# Shaping a nanobody to a collagen-like protein

An arginine is the most distinctive residue of this site, a positive charge on a loop between a run of serines and a phenylalanine. It belongs to the target, a collagen-like protein from Bacillota, and the binder is a nanobody.

Target sequence: MYTNFYPRPQRGSSNSCPEWCTIPIPIIPGPQGPAGPQGEPGPQGEPGPTIAATASLSSHAQQVFSPPNYGTVQFDQALELNNITLSSSGRFAIIQIPGLYLFEYGVRSSTGLPGTCTISFSPGGIDQGGTIALSANTLVTGSIIRRIAIQSFVGLHIDSTDNNSSITLPASEDYSNAFLTIARIGPYPV

Starting nanobody: QVQLQESGGGLVQPGGSLRLSCAASGSLSGDDFMGWYRQTPGNQRELVATIVDEITSVYADSLKGRFTISRENAENTVYLQMNSLKPEDTAIYYCKYEEIGGRFRFLGYWGQGTQVTVSS

Modelled complex:
Amino acid sequence: MYTNFYPRPQRGSSNSCPEWCTIPIPIIPGPQGPAGPQGEPGPQGEPGPTIAATASLSSHAQQVFSPPNYGTVQFDQALELNNITLSSSGRFAIIQIPGLYLFEYGVRSSTGLPGTCTISFSPGGIDQGGTIALSANTLVTGSIIRRIAIQSFVGLHIDSTDNNSSITLPASEDYSNAFLTIARIGPYPV
Amino acid sequence: QVQLQESGGGLVQPGGSLRLSCAASGSLSGDDFMGWYRQTPGNQRELVATIVDEITSVYADSLKGRFTISRENAENTVYLQMNSLKPEDTAIYYCKYEEIGGRFRFLGYWGQGTQVTVSS
Repeated sequence: MYTNFYPRPQRGSSNSCPEWCTIPIPIIPGPQGPAGPQGEPGPQGEPGPTIAATASLSSHAQQVFSPPNYGTVQFDQALELNNITLSSSGRFAIIQIPGLYLFEYGVRSSTGLPGTCTISFSPGGIDQGGTIALSANTLVTGSIIRRIAIQSFVGLHIDSTDNNSSITLPASEDYSNAFLTIARIGPYPV
Repeated sequence: QVQLQESGGGLVQPGGSLRLSCAASGSLSGDDFMGWYRQTPGNQRELVATIVDEITSVYADSLKGRFTISRENAENTVYLQMNSLKPEDTAIYYCKYEEIGGRFRFLGYWGQGTQVTVSS
């Protein structure tokens, strides 16, 4: 058996209160003004989609870099191209989305020293932290984080500290002789 | 040393077209970038277009479809075809040569600039 009523005290009828003092209800706050129109909800709390910008570039064919000009590594394989393109020569990744980027690169040469590899940017030039000394028959790698503000070209420049030695990246079907891996890791800082 | 000679700027009505040219001479590298930048008063130079080889080019996003960069390697000359010009394209346009091979990695040279004015 359920009771659906709220019993009230039967004492209200005998009370001689002024009409304003007999209310057991507490002082009712003044009416709140009407709610203004509900504004649109703010942007959803979830983050917007992250813009992917990636490239995995590698080379396998023999490349020889000779004085006086040496040159830029030519990539013959490109994977995971997302908002990054490879130039028609195969020498440059073209970055079009501003952001903070991670660059990983490596070179295997038969020559080694005095050969060097530098990751180079246009615009922006050479970053001192982006040069590695080569070691014969050994993959040597470098890594750099760099902000990209405007559309940029990125390549690996092979050079020699003696400006006299030729530097050879030997051909292999089984192994790459150079790679450049690019990933946008965040929005452009500041 | 590299010398750059720009030409083709001038006054044009909105919706009109201009073709800029820039000839490079001197001690040129065979592995280089050529491109166009522009500058309005009170602002830094901004990229318009860069060409790396005969067919690979990069444009500022707002200019895609209206501007076309091309290069004549036999004469070391770069061109900027500017179509559907708008008043906001008014600027000094600079040719840039960037040497990316040899000992002078990304050594850049600038032209003197050519004025482009788009007004009714």

Every structure and every effect on binding here comes from computation, not experiment. Residues are numbered sequentially along each chain, not by an antibody scheme. Each round makes one or more replacements in the parent sequence, the best design so far, and is judged against it. The starting design has no dependable position on the target.

## Y59I

What does Y59I do to predicted binding?

It leaves it about the same. The binder's Tyr59, in CDR2, trades an aromatic ring for a branched hydrocarbon, and Ile59 makes no consistent contact with the target. The parent sequence stays.

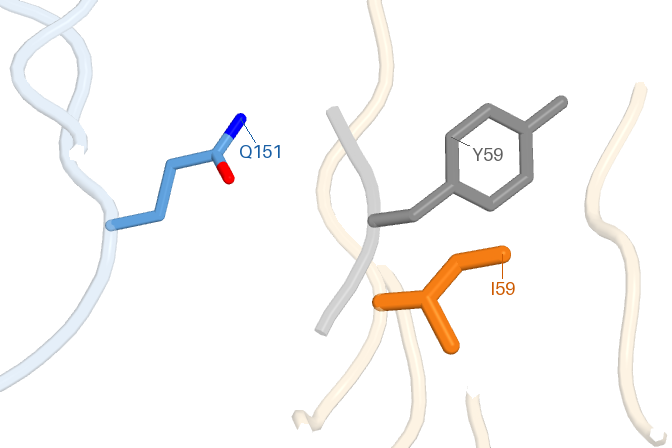
Y59I near the target's Gln151, with the old side chain gray, the new one orange and target residues blue. In every panel, a dashed line is a polar contact in that particular model; the description keeps to bonds found in a majority of the models.

## F33Y+R103Y

Could F33Y+R103Y give the binder a tighter hold?

No, the modelled hold is looser. The binder gains a hydroxyl on Phe33 in CDR1 and loses the positive charge of Arg103 in CDR3. Neither design docks reliably, so contacts cannot show which replacement is responsible, and both are dropped.

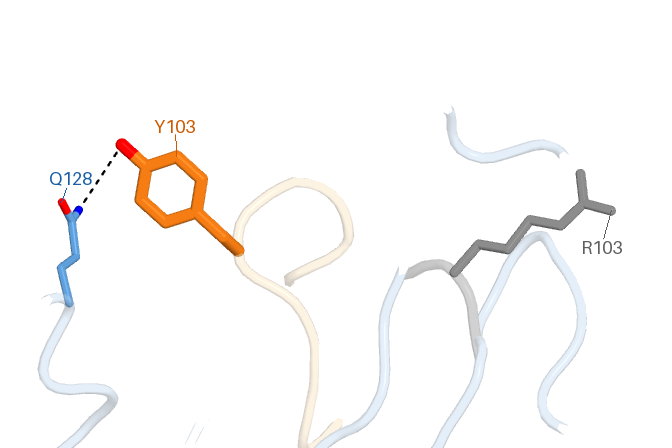
R103Y near the target's Gln128, with the old binder laid onto the new pose.

## D53S

Does binding survive D53S intact?

No, it is predicted to weaken. Serine leaves a small hydroxyl where the binder's CDR2 had the carboxylate of Asp53. The lost charge may matter, but there is no trustworthy arrangement before or after to show why. Asp53 stays.

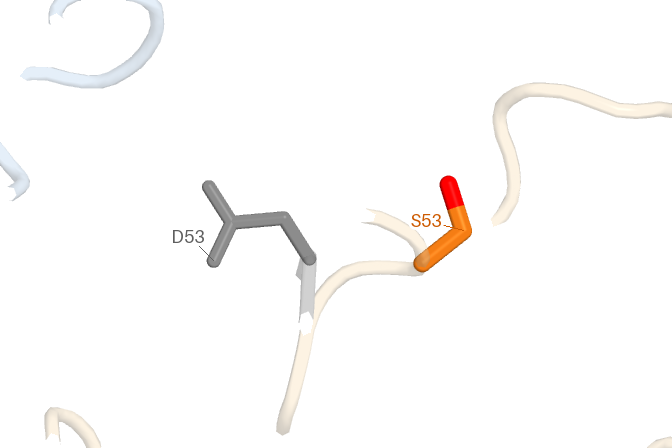
D53S with the old binder laid onto the new pose and no target residue close enough to draw.

## T56R+Y59K+G101S

Is the T56R+Y59K+G101S variant going to bind worse?

Yes, it is expected to. The binder takes on two positive charges in CDR2 and gives up a flexible glycine in CDR3. Its placement remains uncertain, so the decline has no structural explanation, and all three replacements are discarded.

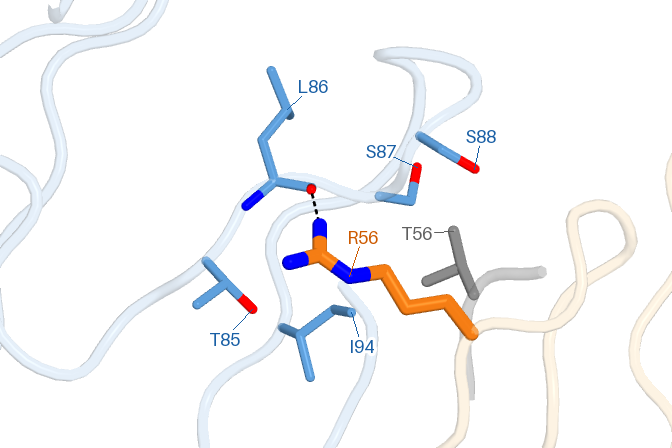
T56R beside the target's Thr85, Leu86, Ser87, Ser88 and Ile94.

## R103Q

Is the R103Q variant a stronger binder than the parent sequence?

No, the two are computed to be roughly equivalent. Glutamine keeps a long polar side chain in the binder's CDR3 but removes the charge, and it only grazes the target's Asp159. The starting design remains the parent sequence.

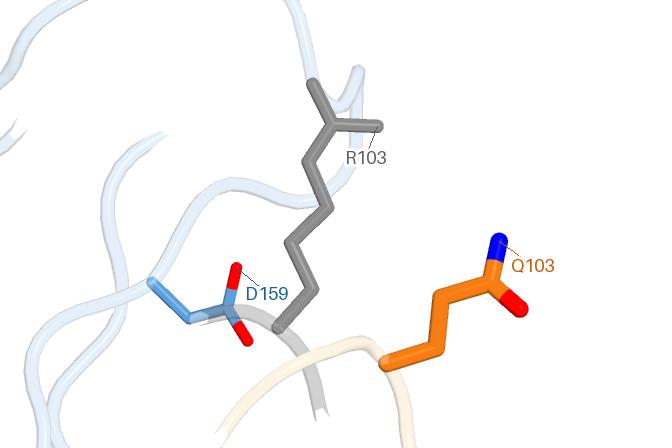
R103Q near the target's Asp159, with the old binder laid onto the new pose.

## T56D

Does the T56D variant bind less or more avidly than the parent sequence?

Far more avidly, by prediction, and the binder now has a defined position. Its new Asp56, in CDR2, rests against the target's Ser87, Ser88, Ile94 and Phe153, and hydrogen bonds to both the backbone and side chain of Ser88. A short carboxylate is a good acceptor for a serine-rich loop, which plausibly anchors the complex.

In this arrangement, the binder's Asp31 and Asp53 both form salt bridges with the target's Arg91. T56D enters the parent sequence.

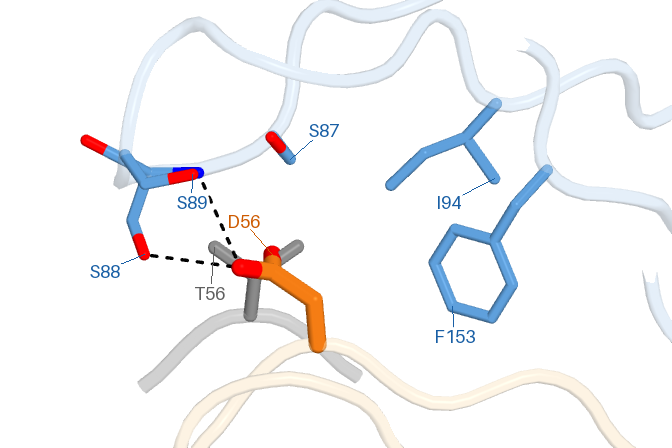
T56D among the target's Ser87, Ser88, Ser89, Ile94 and Phe153.

## G30D+G102P

How does G30D+G102P affect predicted binding?

It changes little. In the binder's CDR1, Gly30 brushed the target's Asn69, and Asp30 brushes Arg91 instead. In CDR3, Gly102 grazed the target's His157 and Asp159, while Pro102 grazes only Asp159.

The binder's Asp53 gains hydrogen bonds to the target's Ser87 and Ser89 backbone, but its Glu98 loses one to the target's Gly125 backbone. These shifts may offset each other. Neither replacement is kept.

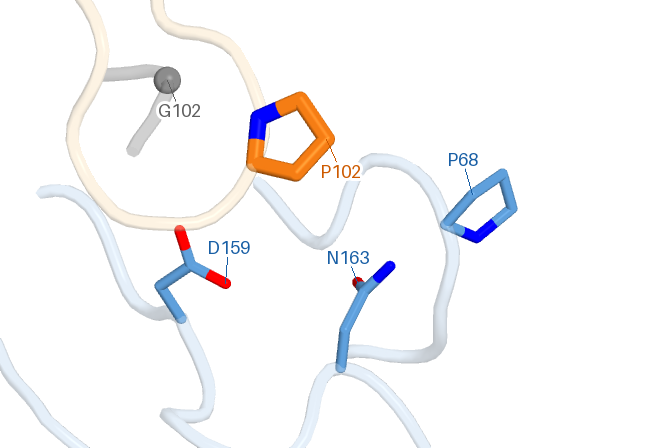
G102P near the target's Pro68, Asp159 and Asn163, with the old binder laid onto the new pose.

## D56E+G101A

Could D56E+G101A tighten the binder's hold?

No, it loosens in the model, and the binder shifts. Its Glu56, one carbon longer than aspartate, keeps the hydrogen bonds to the target's Ser88 but no longer lies against Ile94 or Phe153. In CDR3, Gly101 had a backbone hydrogen bond to the target's His157, whereas Ala101 merely skims His157 and Asp159. Either loss could explain the decline, and the pair is dropped.

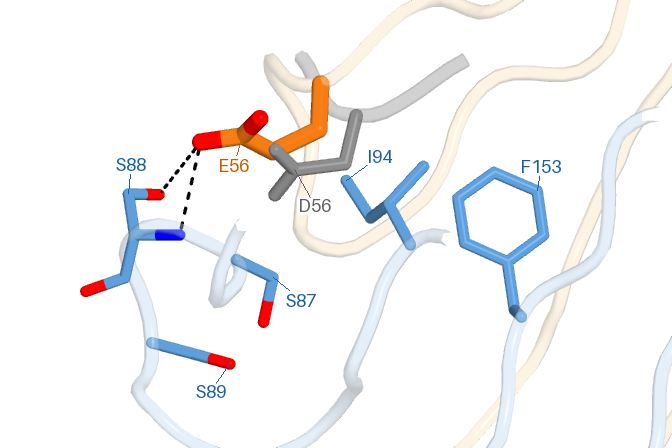
D56E beside the target's Ser87, Ser88, Ser89, Ile94 and Phe153.

## D53L

Does binding come through D53L intact?

No, it is predicted to weaken greatly. The binder's Asp53 had a hydrogen bond to the target's Ser89 and a salt bridge with Arg91. Leucine is similar in size but can make neither, and the variant no longer docks reliably. This polar patch appears to need a polar partner, so Asp53 stays.

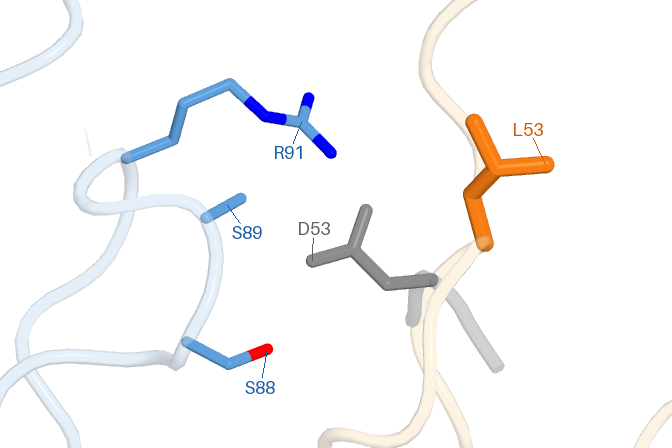
D53L overlaid with the target's Ser88, Ser89 and Arg91.

## D31L+R103S

Will the D31L+R103S variant bind worse?

Yes, the prediction is worse. The binder's Asp31, in CDR1, formed a salt bridge with the target's Arg91 and hydrogen bonds to the side chain and backbone of Thr72. Leu31 only brushes Gly71 and Thr72.

The binder's Arg103 paired with the target's Asp159 and hydrogen bonded to the Ser160 backbone, while the short Ser103 hardly reaches Asp159. The binder's Ile55 also comes away from the target's Ser88. With both salt bridges removed at once, the cost cannot be divided between them. Both replacements are rejected.

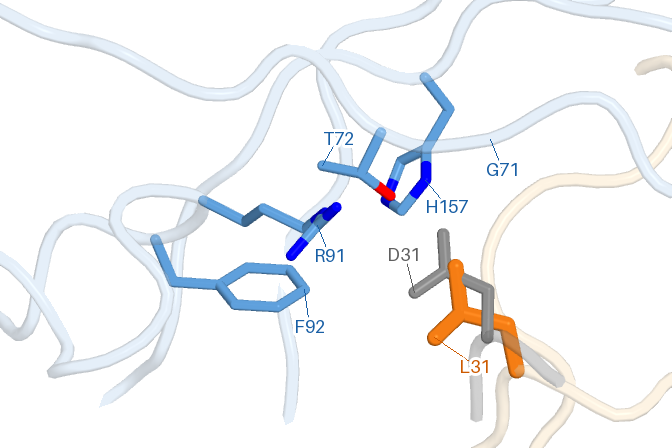
D31L near the target's Gly71, Thr72, Arg91, Phe92 and His157.

## D31S+D53R+G108V

Is the D31S+D53R+G108V variant stronger than the parent sequence?

No, it is computed to be far weaker, with no dependable placement. The binder loses both aspartates that paired with the target's Arg91, and its new Arg53 would probably repel that residue. The binder's Gly108, in CDR3, had no stable contact, though valine there could constrain the loop. Charge is the likely explanation, but no replacement is isolated and none is kept.

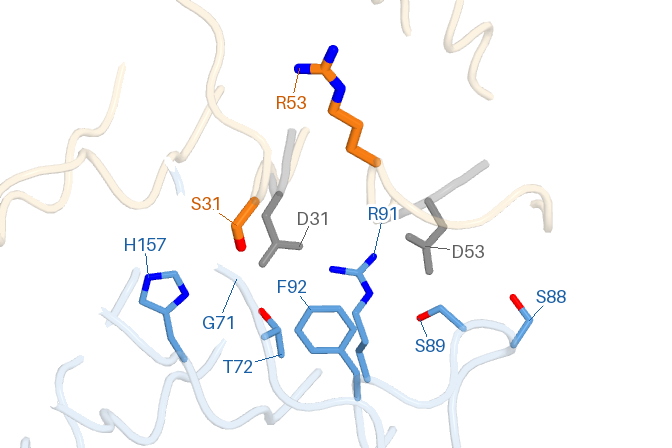
D31S and D53R overlaid with target residues including Thr72, Ser88, Ser89, Arg91 and Phe92.

## D56S+I100F

Does the D56S+I100F variant bind less or more avidly?

About equally avidly, in the model. The binder's Ser56 keeps contact with the target's Ser87 and the bond to the Ser88 backbone, but loses the side-chain bond and the contacts with Ile94 and Phe153. In CDR3, Ile100 lay against only the target's Phe92, while the larger Phe100 also covers Thr72, Ser120, Phe121, Ser122, Val154 and Gly155.

The binder's Asp53 adds hydrogen bonds to the target's Ser88 and Ser89 backbone. These gains may compensate for the smaller residue at 56, but the parent sequence stays.

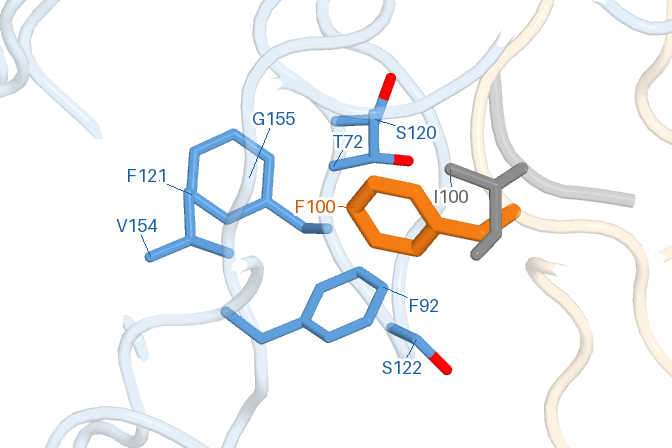
I100F among the target's Thr72, Phe92, Ser120, Phe121, Ser122, Val154 and Gly155.

## S57N

What is the predicted consequence of S57N?

Binding is reduced. The binder's Ser57, in CDR2, only grazes the target's Phe153, as does the larger asparagine, and the binder's Arg103 actually gains packing against the target's Asp159. The contacts do not explain the decline. S57N is dropped.

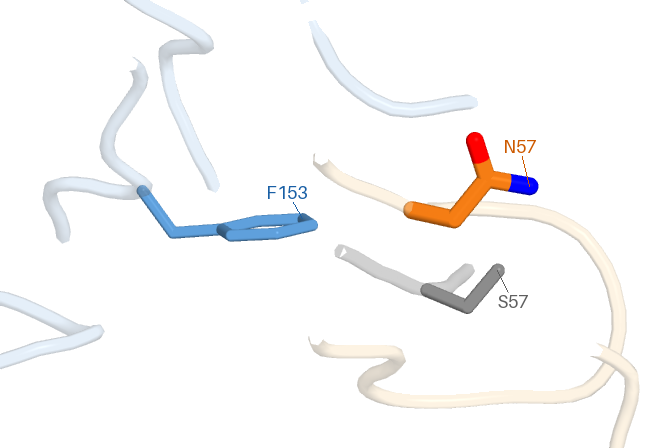
S57N beside the target's Phe153.

## D53T

Could D53T give a tighter hold?

No, the modelled hold is far looser, and the binder moves. Its Thr53 scarcely touches the target's Ser89, and the salt bridge with Arg91 is gone. Since serine, leucine and threonine have each done worse than aspartate here, polarity alone seems insufficient, and the negative charge is probably what counts. Asp53 is retained.

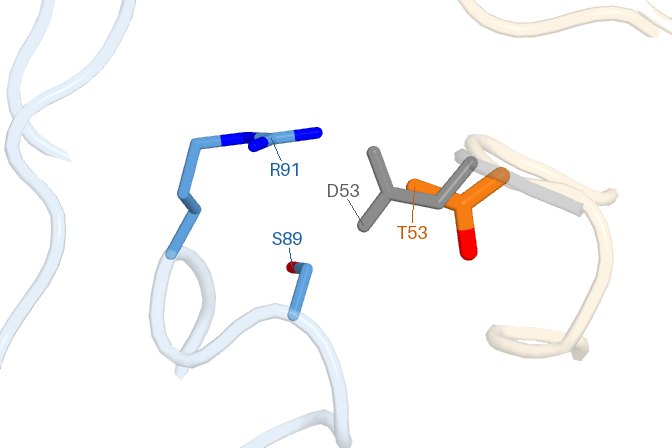
D53T near the target's Ser89 and Arg91, with the old binder laid onto the new pose.

## S57A+G102S+F106Y

Does binding survive S57A+G102S+F106Y intact?

Yes, and it is predicted to improve. The binder's Ala57 grazes the target's Phe153 just as serine did. In CDR3, Ser102 turns glycine's glancing contact into packing and a hydrogen bond with the target's Asp159, a natural partner for a hydroxyl. The binder's Tyr106 settles on the target's Gly125, where Phe106 had no lasting contact.

As the binder shifts, its Asp53 gains bonds to the target's Ser87 and Ser89 backbone, and its Glu98 loses the bond to the Gly125 backbone. The CDR3 contacts may explain the gain, though no replacement is tested alone. All three join the parent sequence.

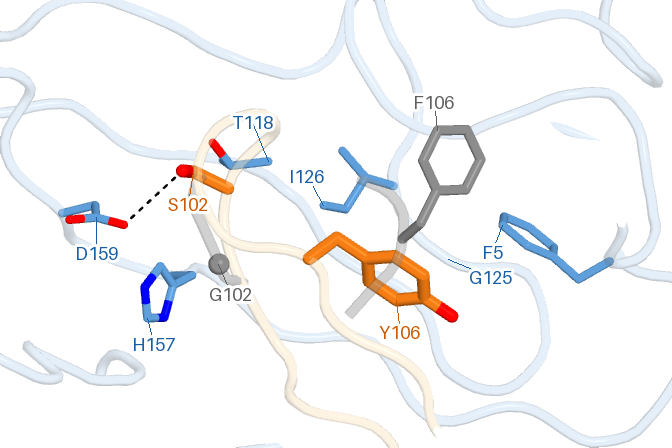
G102S and F106Y near the target's Gly125, Ile126, His157 and Asp159, with the old binder laid onto the new pose.

## G30D+V52D

Is the G30D+V52D variant going to bind worse?

No, it is expected to bind better. The binder's Gly30 brushed the target's Arg91, and Asp30 brushes Asn69. In CDR2, Val52 lay against the target's Phe92 and Phe153, while Asp52 keeps only Phe153.

The binder shifts again. Its Glu54 now hydrogen bonds to the target's Ser88 and rests on Ser89, as its Asp53 gives up bonds to Ser87 and Ser89 but keeps the salt bridge. Extra negative charge may suit the surroundings of the target's Arg91, although neither new aspartate pairs with it directly and neither can take sole credit. Both are kept.

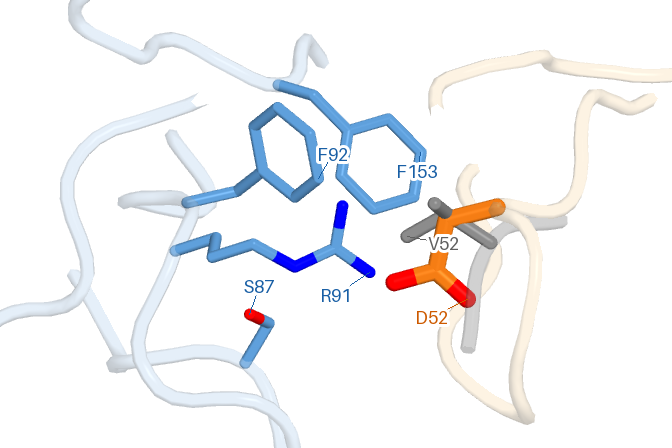
V52D near the target's Ser87, Arg91, Phe92 and Phe153.

## What the target wants

The best design carries G30D+V52D+T56D+S57A+G102S+F106Y. It is predicted to bind far better than the start, with a confidently modelled interface.

Final nanobody: QVQLQESGGGLVQPGGSLRLSCAASGSLSDDDFMGWYRQTPGNQRELVATIDDEIDAVYADSLKGRFTISRENAENTVYLQMNSLKPEDTAIYYCKYEEIGSRFRYLGYWGQGTQVTVSS

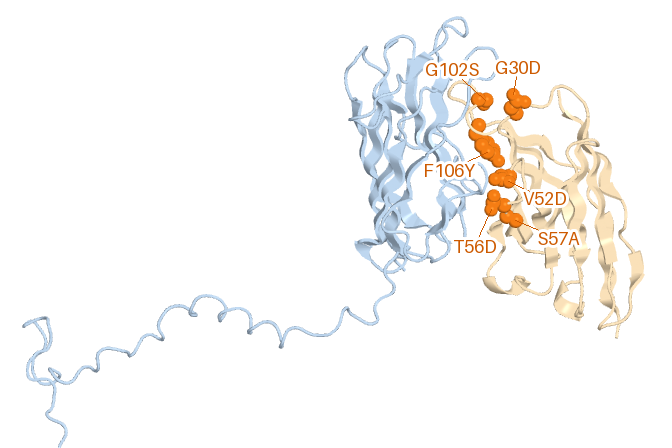
The final complex, with the target pale blue, the binder pale orange and side chains that differ from the start as orange spheres.

Above all, the predictions favor acidic side chains facing the target's Arg91 and serine loop. The binder's Asp31 and Asp53 pair with Arg91, while its Glu54 and Asp56 hydrogen bond to the target's Ser88. Aspartate at 56 is the only replacement that improves predicted binding on its own, though serine there is tolerated alongside I100F.

Around this polar center, the models favor aromatic and aliphatic packing. The binder's Phe33 meets the target's Phe92, Ser122 and Phe153, its Val58 lies along Gln151 to Phe153, and its framework Leu47 covers Pro123 and Ile150. In CDR3, Ile100 rests on the target's Ser120, Phe104 on Thr116 and Thr161, and Tyr106 on Gly125 and Ile126. Many of these binder positions are never varied, so their importance is inferred from structure.

The predictions argue most strongly against removing the charge at binder position 53, and also disfavor asparagine at 57. Less certainly, since these come only in combinations, they advise against losing Asp31 or putting a longer side chain such as glutamate or arginine at 56.